The surface covered by this 88-residue minibinder lay on a bacterial DUF5678 domain-containing protein and comprised an exposed strand edge, two neighbouring helices and a partly hydrophobic stretch near the C-terminus. Every structure and binding effect described here was predicted by computation, and none was measured.

Target sequence: MKSKQQVVSENFEAFEKQLPQLLQTHAGKYALLRDKKVVEFFDSVGDAVKYGRDNFPDGLYSVQLVTQEVEDLGYFSHAVP

Starting binder sequence: MSEEDFDLEAIVEGGDEKAVVKLDKKSNLLYYMFEDGDVGFAFPLKKSFKIKDEEEAEKVLEKGAKIAKKIMKELGEDAEVKVKIVKQ

In silico complex, binder last:
Amino acid sequence: MKSKQQVVSENFEAFEKQLPQLLQTHAGKYALLRDKKVVEFFDSVGDAVKYGRDNFPDGLYSVQLVTQEVEDLGYFSHAVP
Amino acid sequence: MSEEDFDLEAIVEGGDEKAVVKLDKKSNLLYYMFEDGDVGFAFPLKKSFKIKDEEEAEKVLEKGAKIAKKIMKELGEDAEVKVKIVKQ
């Protein structure tokens, strides 16, 4: 069974590859990922968590905000096209 | 070895919510995982940024913990959020 950290990492790699396309269609939305695929988009993190709890009770999903920008703390990067 | 991973994590607590923030230097990602295991997030660090020592790792974890604090507030947690860096 994969760890939660491994699930998040694998999903993030898949998400990163899609991010340029998602920024054109779903900027500002929260993407829920399962099995290295984007499953649904939500307006809030709360809605994404509710969907994940209702549909994936094993907890093996993750959420990413569709954005180029993370709060500028000096350490984080934007996704590269 | 502890030098590469630093064996550090941030514990972020607000009200009844708890999250763990981990830095993974191998993937150059910062992970946020809630204690209940319901949601996780990852944020890339800048490719040019190299964490030289434990002090820098702590600074990165503290800054990442501020992001976790914002997420907790979006989930409805309005209590003061505390951050503690834990060494294993």

In the starting model, binder strand 4 paired with the target strand through backbone hydrogen bonding between binder G40 and target V63. Binder L29, A42 and P44 gathered around target F12, while binder Y31 and M33 lay along the same target helix. On binder helix 1, L75 covered target V45 and V49, and binder V60, K63 and I67 met the target's C-terminal stretch. Each trial made two edits to the binder and was compared with the parent sequence, the best design up to that point.

Trial 1, V39Y/F43L, ranked about level with the parent sequence and was not adopted. Binder V39 had rested against target V49 and V63, and binder F43 against target F76. The variant could not be placed reliably on the target, so how the larger tyrosine and smaller leucine would fit remained unknown.

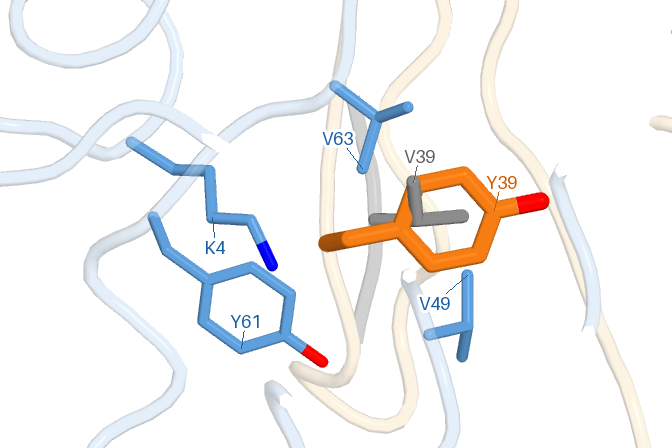
Binder edit V39Y near target K4, V49, Y61 and V63, with the old side chain in gray, the new one in orange and target residues in blue. Here and below, any dashes link polar atoms that lie close in one sampled model; a bond that most other predictions lack is treated as absent in the text.

In trial 2, D24S/L75Y ranked worse. Binder D24 had only grazed target Q5, whereas binder L75 had covered target V45 and V49. A bulky ring with a polar hydroxyl may have suited those valines poorly, but the modelled arrangement was too uncertain to support a firm explanation.

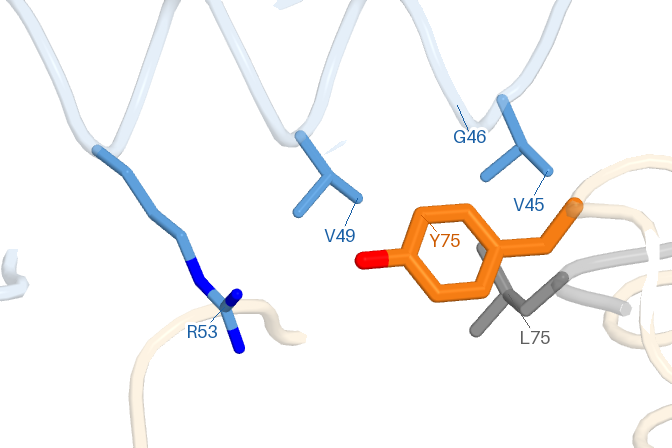
Binder edit L75Y beside target V45, G46, V49 and R53.

D38P/K59E, in trial 3, was predicted to be harmless but no improvement, and the parent sequence stood. Proline gave up the aspartate's salt bridge to target R53 and its backbone hydrogen bond to target Y61, leaning instead on target V49 and Y61. Binder position 59 lost a marginal contact with target Y75. The new nonpolar packing may have offset the lost polar bonds.

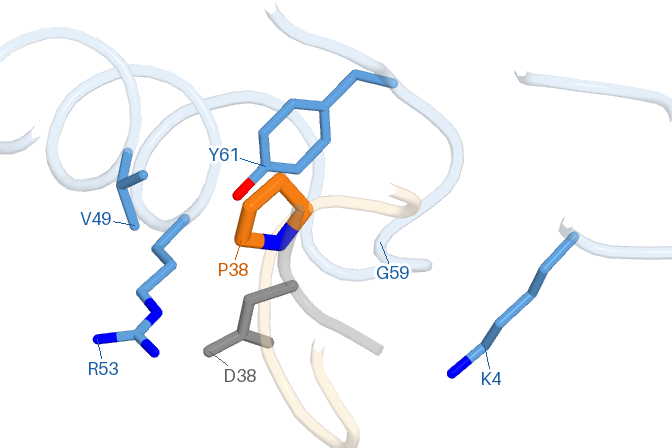
Binder edit D38P with target K4, V49, R53 and Y61.

Trial 4 introduced L29M/A42V, which left the ranking essentially unchanged and was not kept. Methionine lost the leucine's contact with target F12 and only brushed target S9. Valine preserved the alanine's packing against target F12 and its backbone hydrogen bond to target Q64, and also reached target V8. A small loss and a small gain may have cancelled.

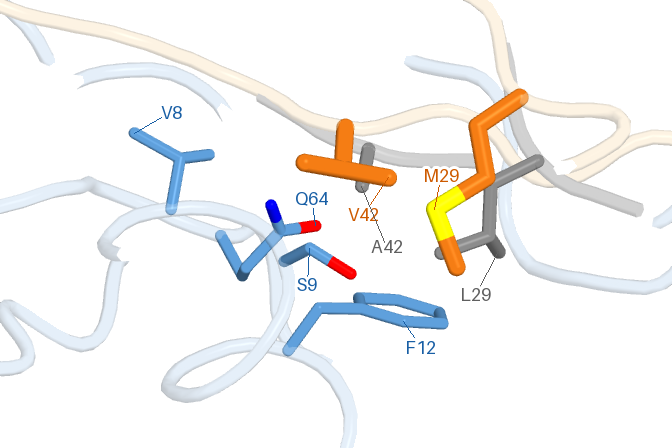
Binder edits A42V and L29M against target V8, S9, F12 and Q64.

With D38N/I67L in trial 5, predicted binding was about the same, and the parent sequence was retained. The uncharged asparagine stayed against target R53 without forming a salt bridge, and binder L67 lacked the isoleucine's contacts with target L73 and F76. Neither that charge pair nor that packing appeared essential here.

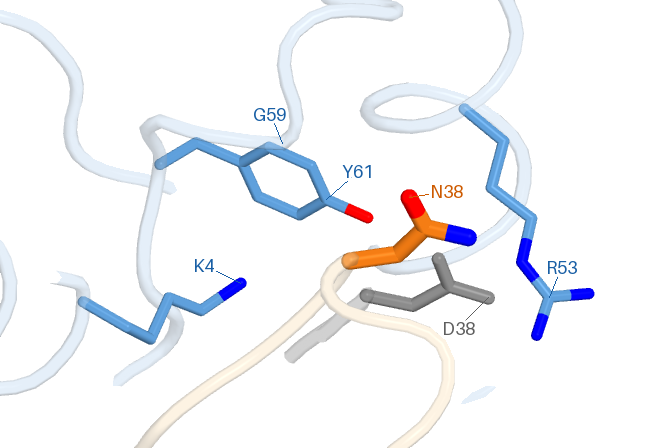
Binder edit D38N near target K4, R53, G59 and Y61.

Trial 6, D38L/V39P, ranked far better and became the parent sequence. Leucine lay against target R53 without the salt bridge, and its backbone hydrogen-bonded to target K4. Proline kept the valine's contacts with target V49 and V63 and added target Y61 and S62. Nearby backbone hydrogen bonds rearranged, with binder F34, D36 and G37 now engaging target K4, R53 and Y61, respectively. Because proline restricts backbone rotation, the loop may have been held in a shape that matched the target strand, although the two edits were not tested separately.

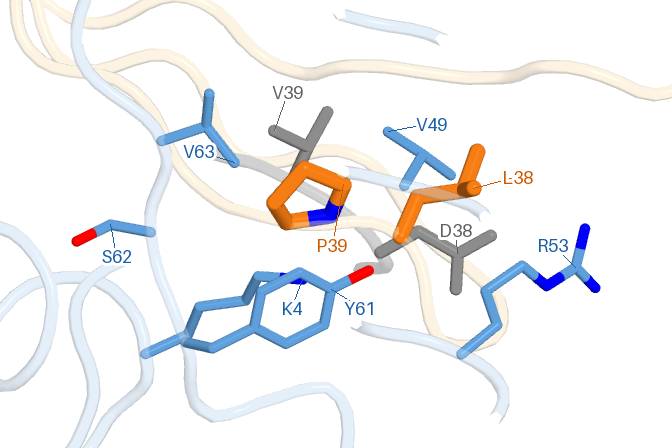
Binder edits V39P and D38L among target K4, V49, R53, Y61, S62 and V63.

In trial 7, D36T/E74M was predicted to be harmful. Methionine retained the glutamate's contact with target V45 and added target V80. However, threonine lost the backbone hydrogen bond to target R53, and binder L38 also came away from that arginine. Disturbing the loop plausibly cost more than the extra packing returned.

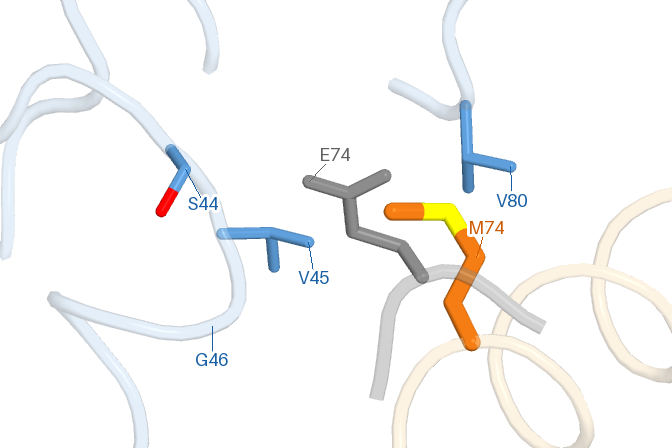
Binder edit E74M beside target S44, V45, G46 and V80.

The L29F/L75T variant of trial 8 was predicted to bind far more weakly. Phenylalanine met target F12 as leucine had, while threonine held target V49 but no longer reached target V45. Hydrogen bonds from binder Y31 to target S9 and from binder D36 to target R53 also disappeared. A short, polar side chain probably covered the valines poorly, though the larger ring at binder position 29 could have shared the blame.

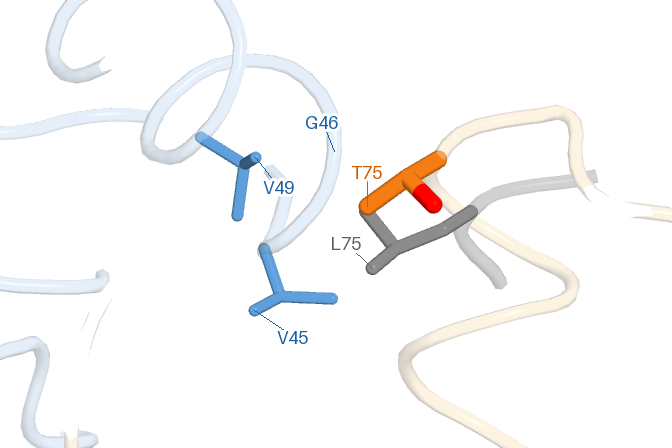
Binder edit L75T facing target V45, G46 and V49.

Trial 9 tested K22M/K63R, which ranked worse. Methionine settled against target Q5, which the lysine had scarcely reached, and arginine kept the existing contact with target L73. These contacts did not explain the decline.

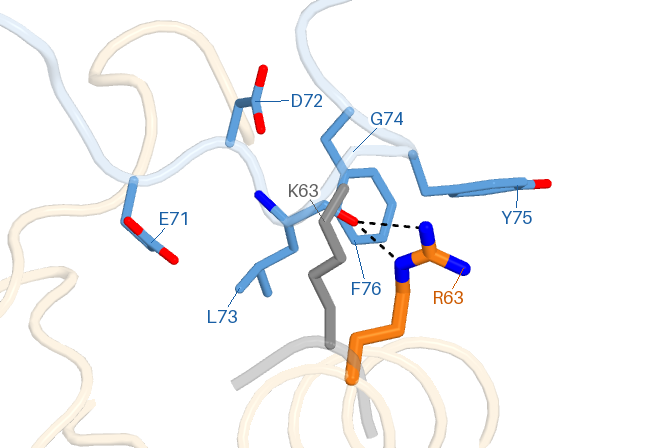
Binder edit K63R alongside target residues E71 through F76.

K52P/L75F made no appreciable difference to the ranking in trial 10 and was not carried forward. Binder position 52 had no stable contact with the target before or after. Phenylalanine, like threonine in trial 8, touched target V49 but not V45. Losing that contact was therefore not always costly, and the size and nonpolar character of binder residue 75 may have mattered more.

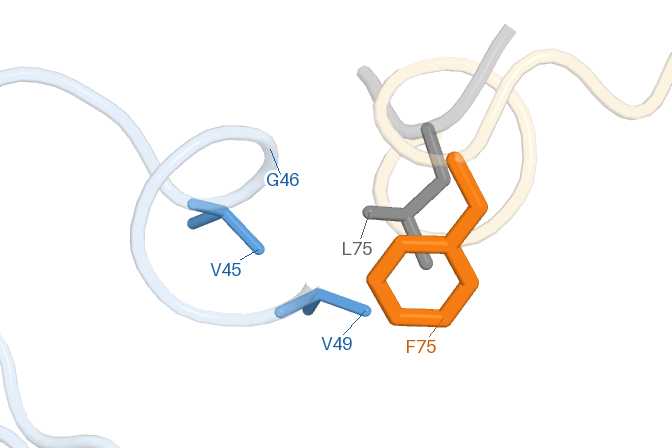
Binder edit L75F facing target V45, G46 and V49.

In trial 11, M33L/F49L was predicted to be helpful, and both edits entered the parent sequence. Binder L33 kept the methionine's contacts with target K4 and Q5 and extended them to target V8. Binder L49 rested on target F76, whereas the phenylalanine had only skimmed target L73, and binder K63 regained contact with target Y75. Either leucine could have improved the nonpolar fit, and their contributions could not be separated.

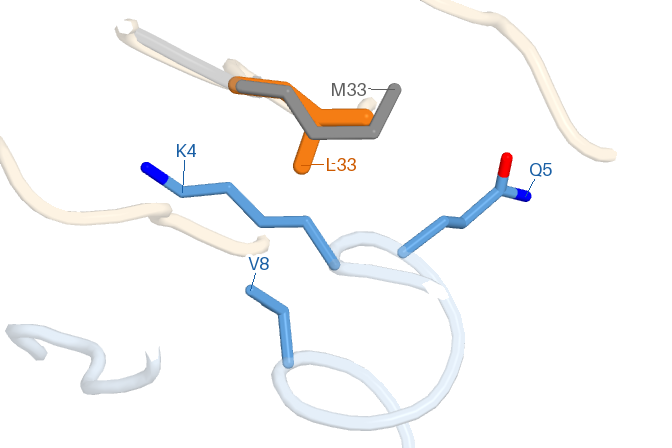
Binder edit M33L against target K4, Q5 and V8.

The M1N/L29R variant of trial 12 was predicted to bind more tightly and replaced the parent sequence. Binder residue 1 made no lasting target contact in either form. Arginine preserved the leucine's packing against target F12 while adding a hydrogen bond to target S9 and salt bridges to target E13 and E16. Its hydrocarbon stem suited the aromatic ring, and its charged tip suited the adjacent acids. This was a plausible source of the gain, although L29R was never tested alone.

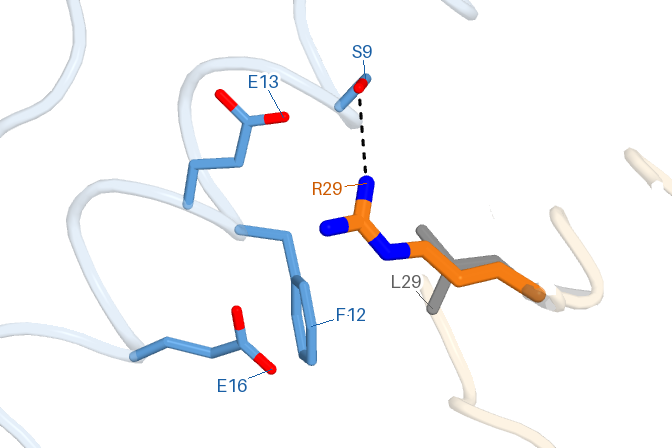
Binder edit L29R with target S9, F12, E13 and E16.

Trial 13, A42L/E56D, ranked worse. Leucine kept the alanine's interactions with target F12 and Q64 and added target V8, while binder position 56 formed no stable contact. Valine had made the same contacts without an overall penalty in trial 4, on an earlier parent sequence, so leucine may have been too large for the space.

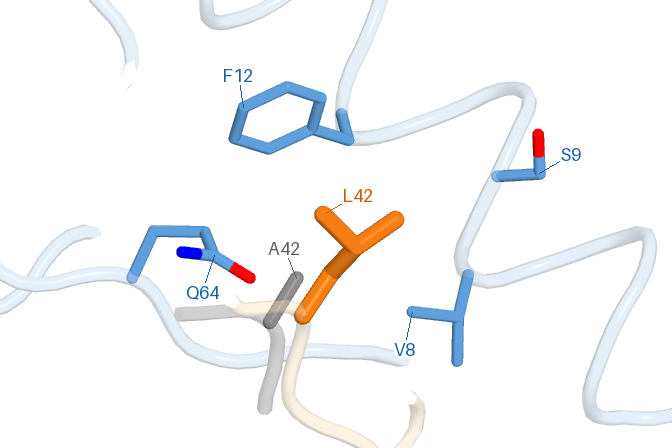
Binder edit A42L against target V8, S9, F12 and Q64.

In trial 14, A42L/V60A was predicted to weaken binding. Leucine again reached target V8, and binder position 60 remained at the fringe of target L73. Binder R29 lost its salt bridge to target E13, and binder Y31 its hydrogen bond to target S9. A second decline with a different partner edit strengthened the inference that leucine crowded this target helix.

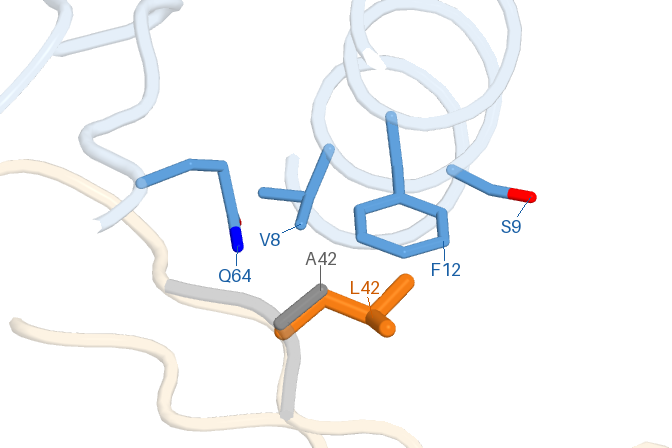
Binder edit A42L, with target V8, S9, F12 and Q64 drawn around it.

L33I/L75T, in trial 15, ranked below the parent sequence. Isoleucine matched the leucine's contacts with target K4 and Q5, while threonine again kept target V49 and lost V45. The result fitted a preference for a large nonpolar residue at binder position 75, though an effect of the altered branching at position 33 could not be excluded.

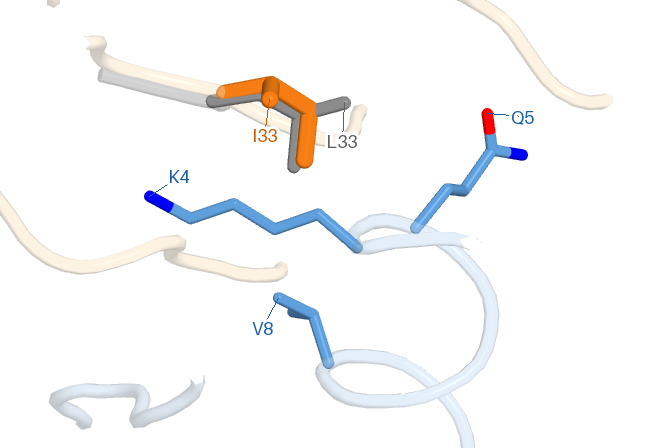
Binder edit L33I beside target K4, Q5 and V8.

Trial 16 introduced K22L/V60N, which ranked far worse. The edited positions remained in only glancing contact with target Q5 and L73, respectively, but binder L75 separated from target V45. The direct contacts did not account for so large a drop. A polar asparagine may have unsettled the packing of binder helix 1, which carried both positions 60 and 75.

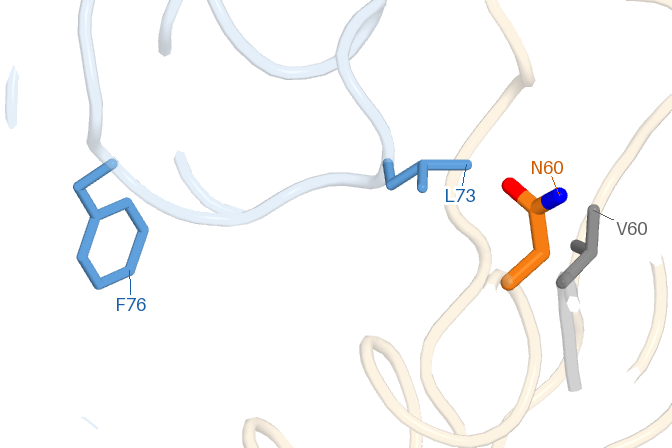
Binder edit V60N near target L73 and F76.

For D36F/V60P, in trial 17, the predicted effect was harmful. Old and new residues alike made little contact with target R53 and L73, respectively. Binder I67 gained contact with target F76, while binder L75 lost target V45. Proline lacks the backbone amide hydrogen that a helix uses, so distortion of binder helix 1 was possible, as was a cost from the loop edit.

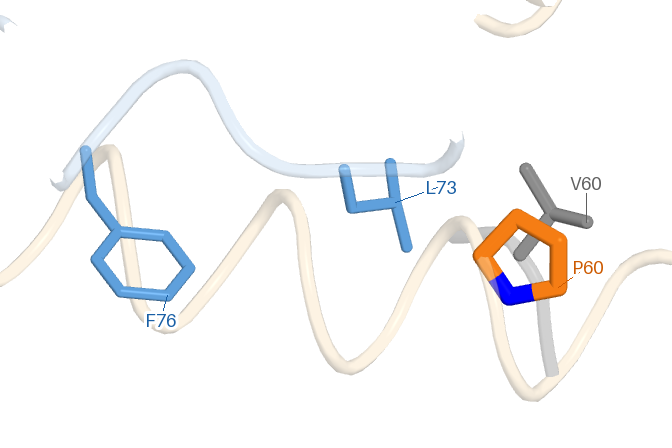
Binder edit V60P near target L73 and F76.

The best design was that of trial 12, carrying M1N/L29R/M33L/D38L/V39P/F49L. It ranked far better than the starting binder, and its interface was predicted with confidence.

Final binder sequence: NSEEDFDLEAIVEGGDEKAVVKLDKKSNRLYYLFEDGLPGFAFPLKKSLKIKDEEEAEKVLEKGAKIAKKIMKELGEDAEVKVKIVKQ

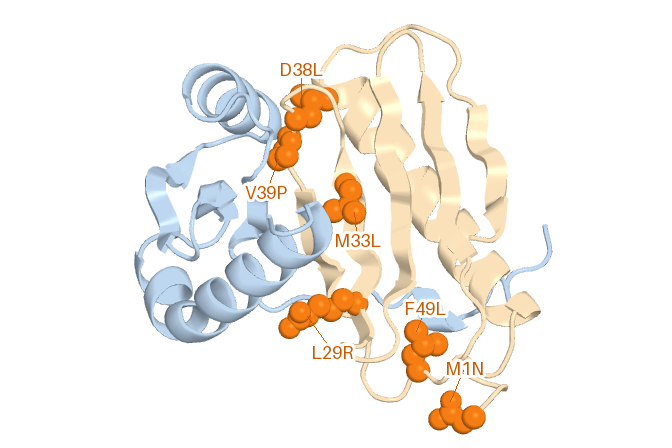
The whole final complex, with the target in pale blue, the binder in pale orange and side chains that differ from the start as orange spheres.

Overall, the predictions favored a binder whose strand 4 hydrogen-bonded through its backbone, with binder G40 engaging target Y61 and V63, binder A42 target Q64, and binder P44 target E71. The largest gain came with leucine and proline together at binder positions 38 and 39, where nonpolar packing and backbone bonds served without a salt bridge to target R53. Along the target's first helix, the favored design placed an arginine at binder position 29 across target F12, E13 and E16, with binder Y31 hydrogen-bonded to target S9. Leucines at binder positions 33 and 49 were favored as a pair.

The predictions also favored a small residue at binder position 42 (alanine, with valine tolerated) and a large nonpolar one at binder position 75 (leucine, with phenylalanine tolerated) over target V49. They disfavored variants with leucine at binder position 42, threonine or, less certainly, tyrosine at position 75, or any tested replacement of binder K22, D36 or V60. Because every edit had a partner, these single-position preferences remained inferences.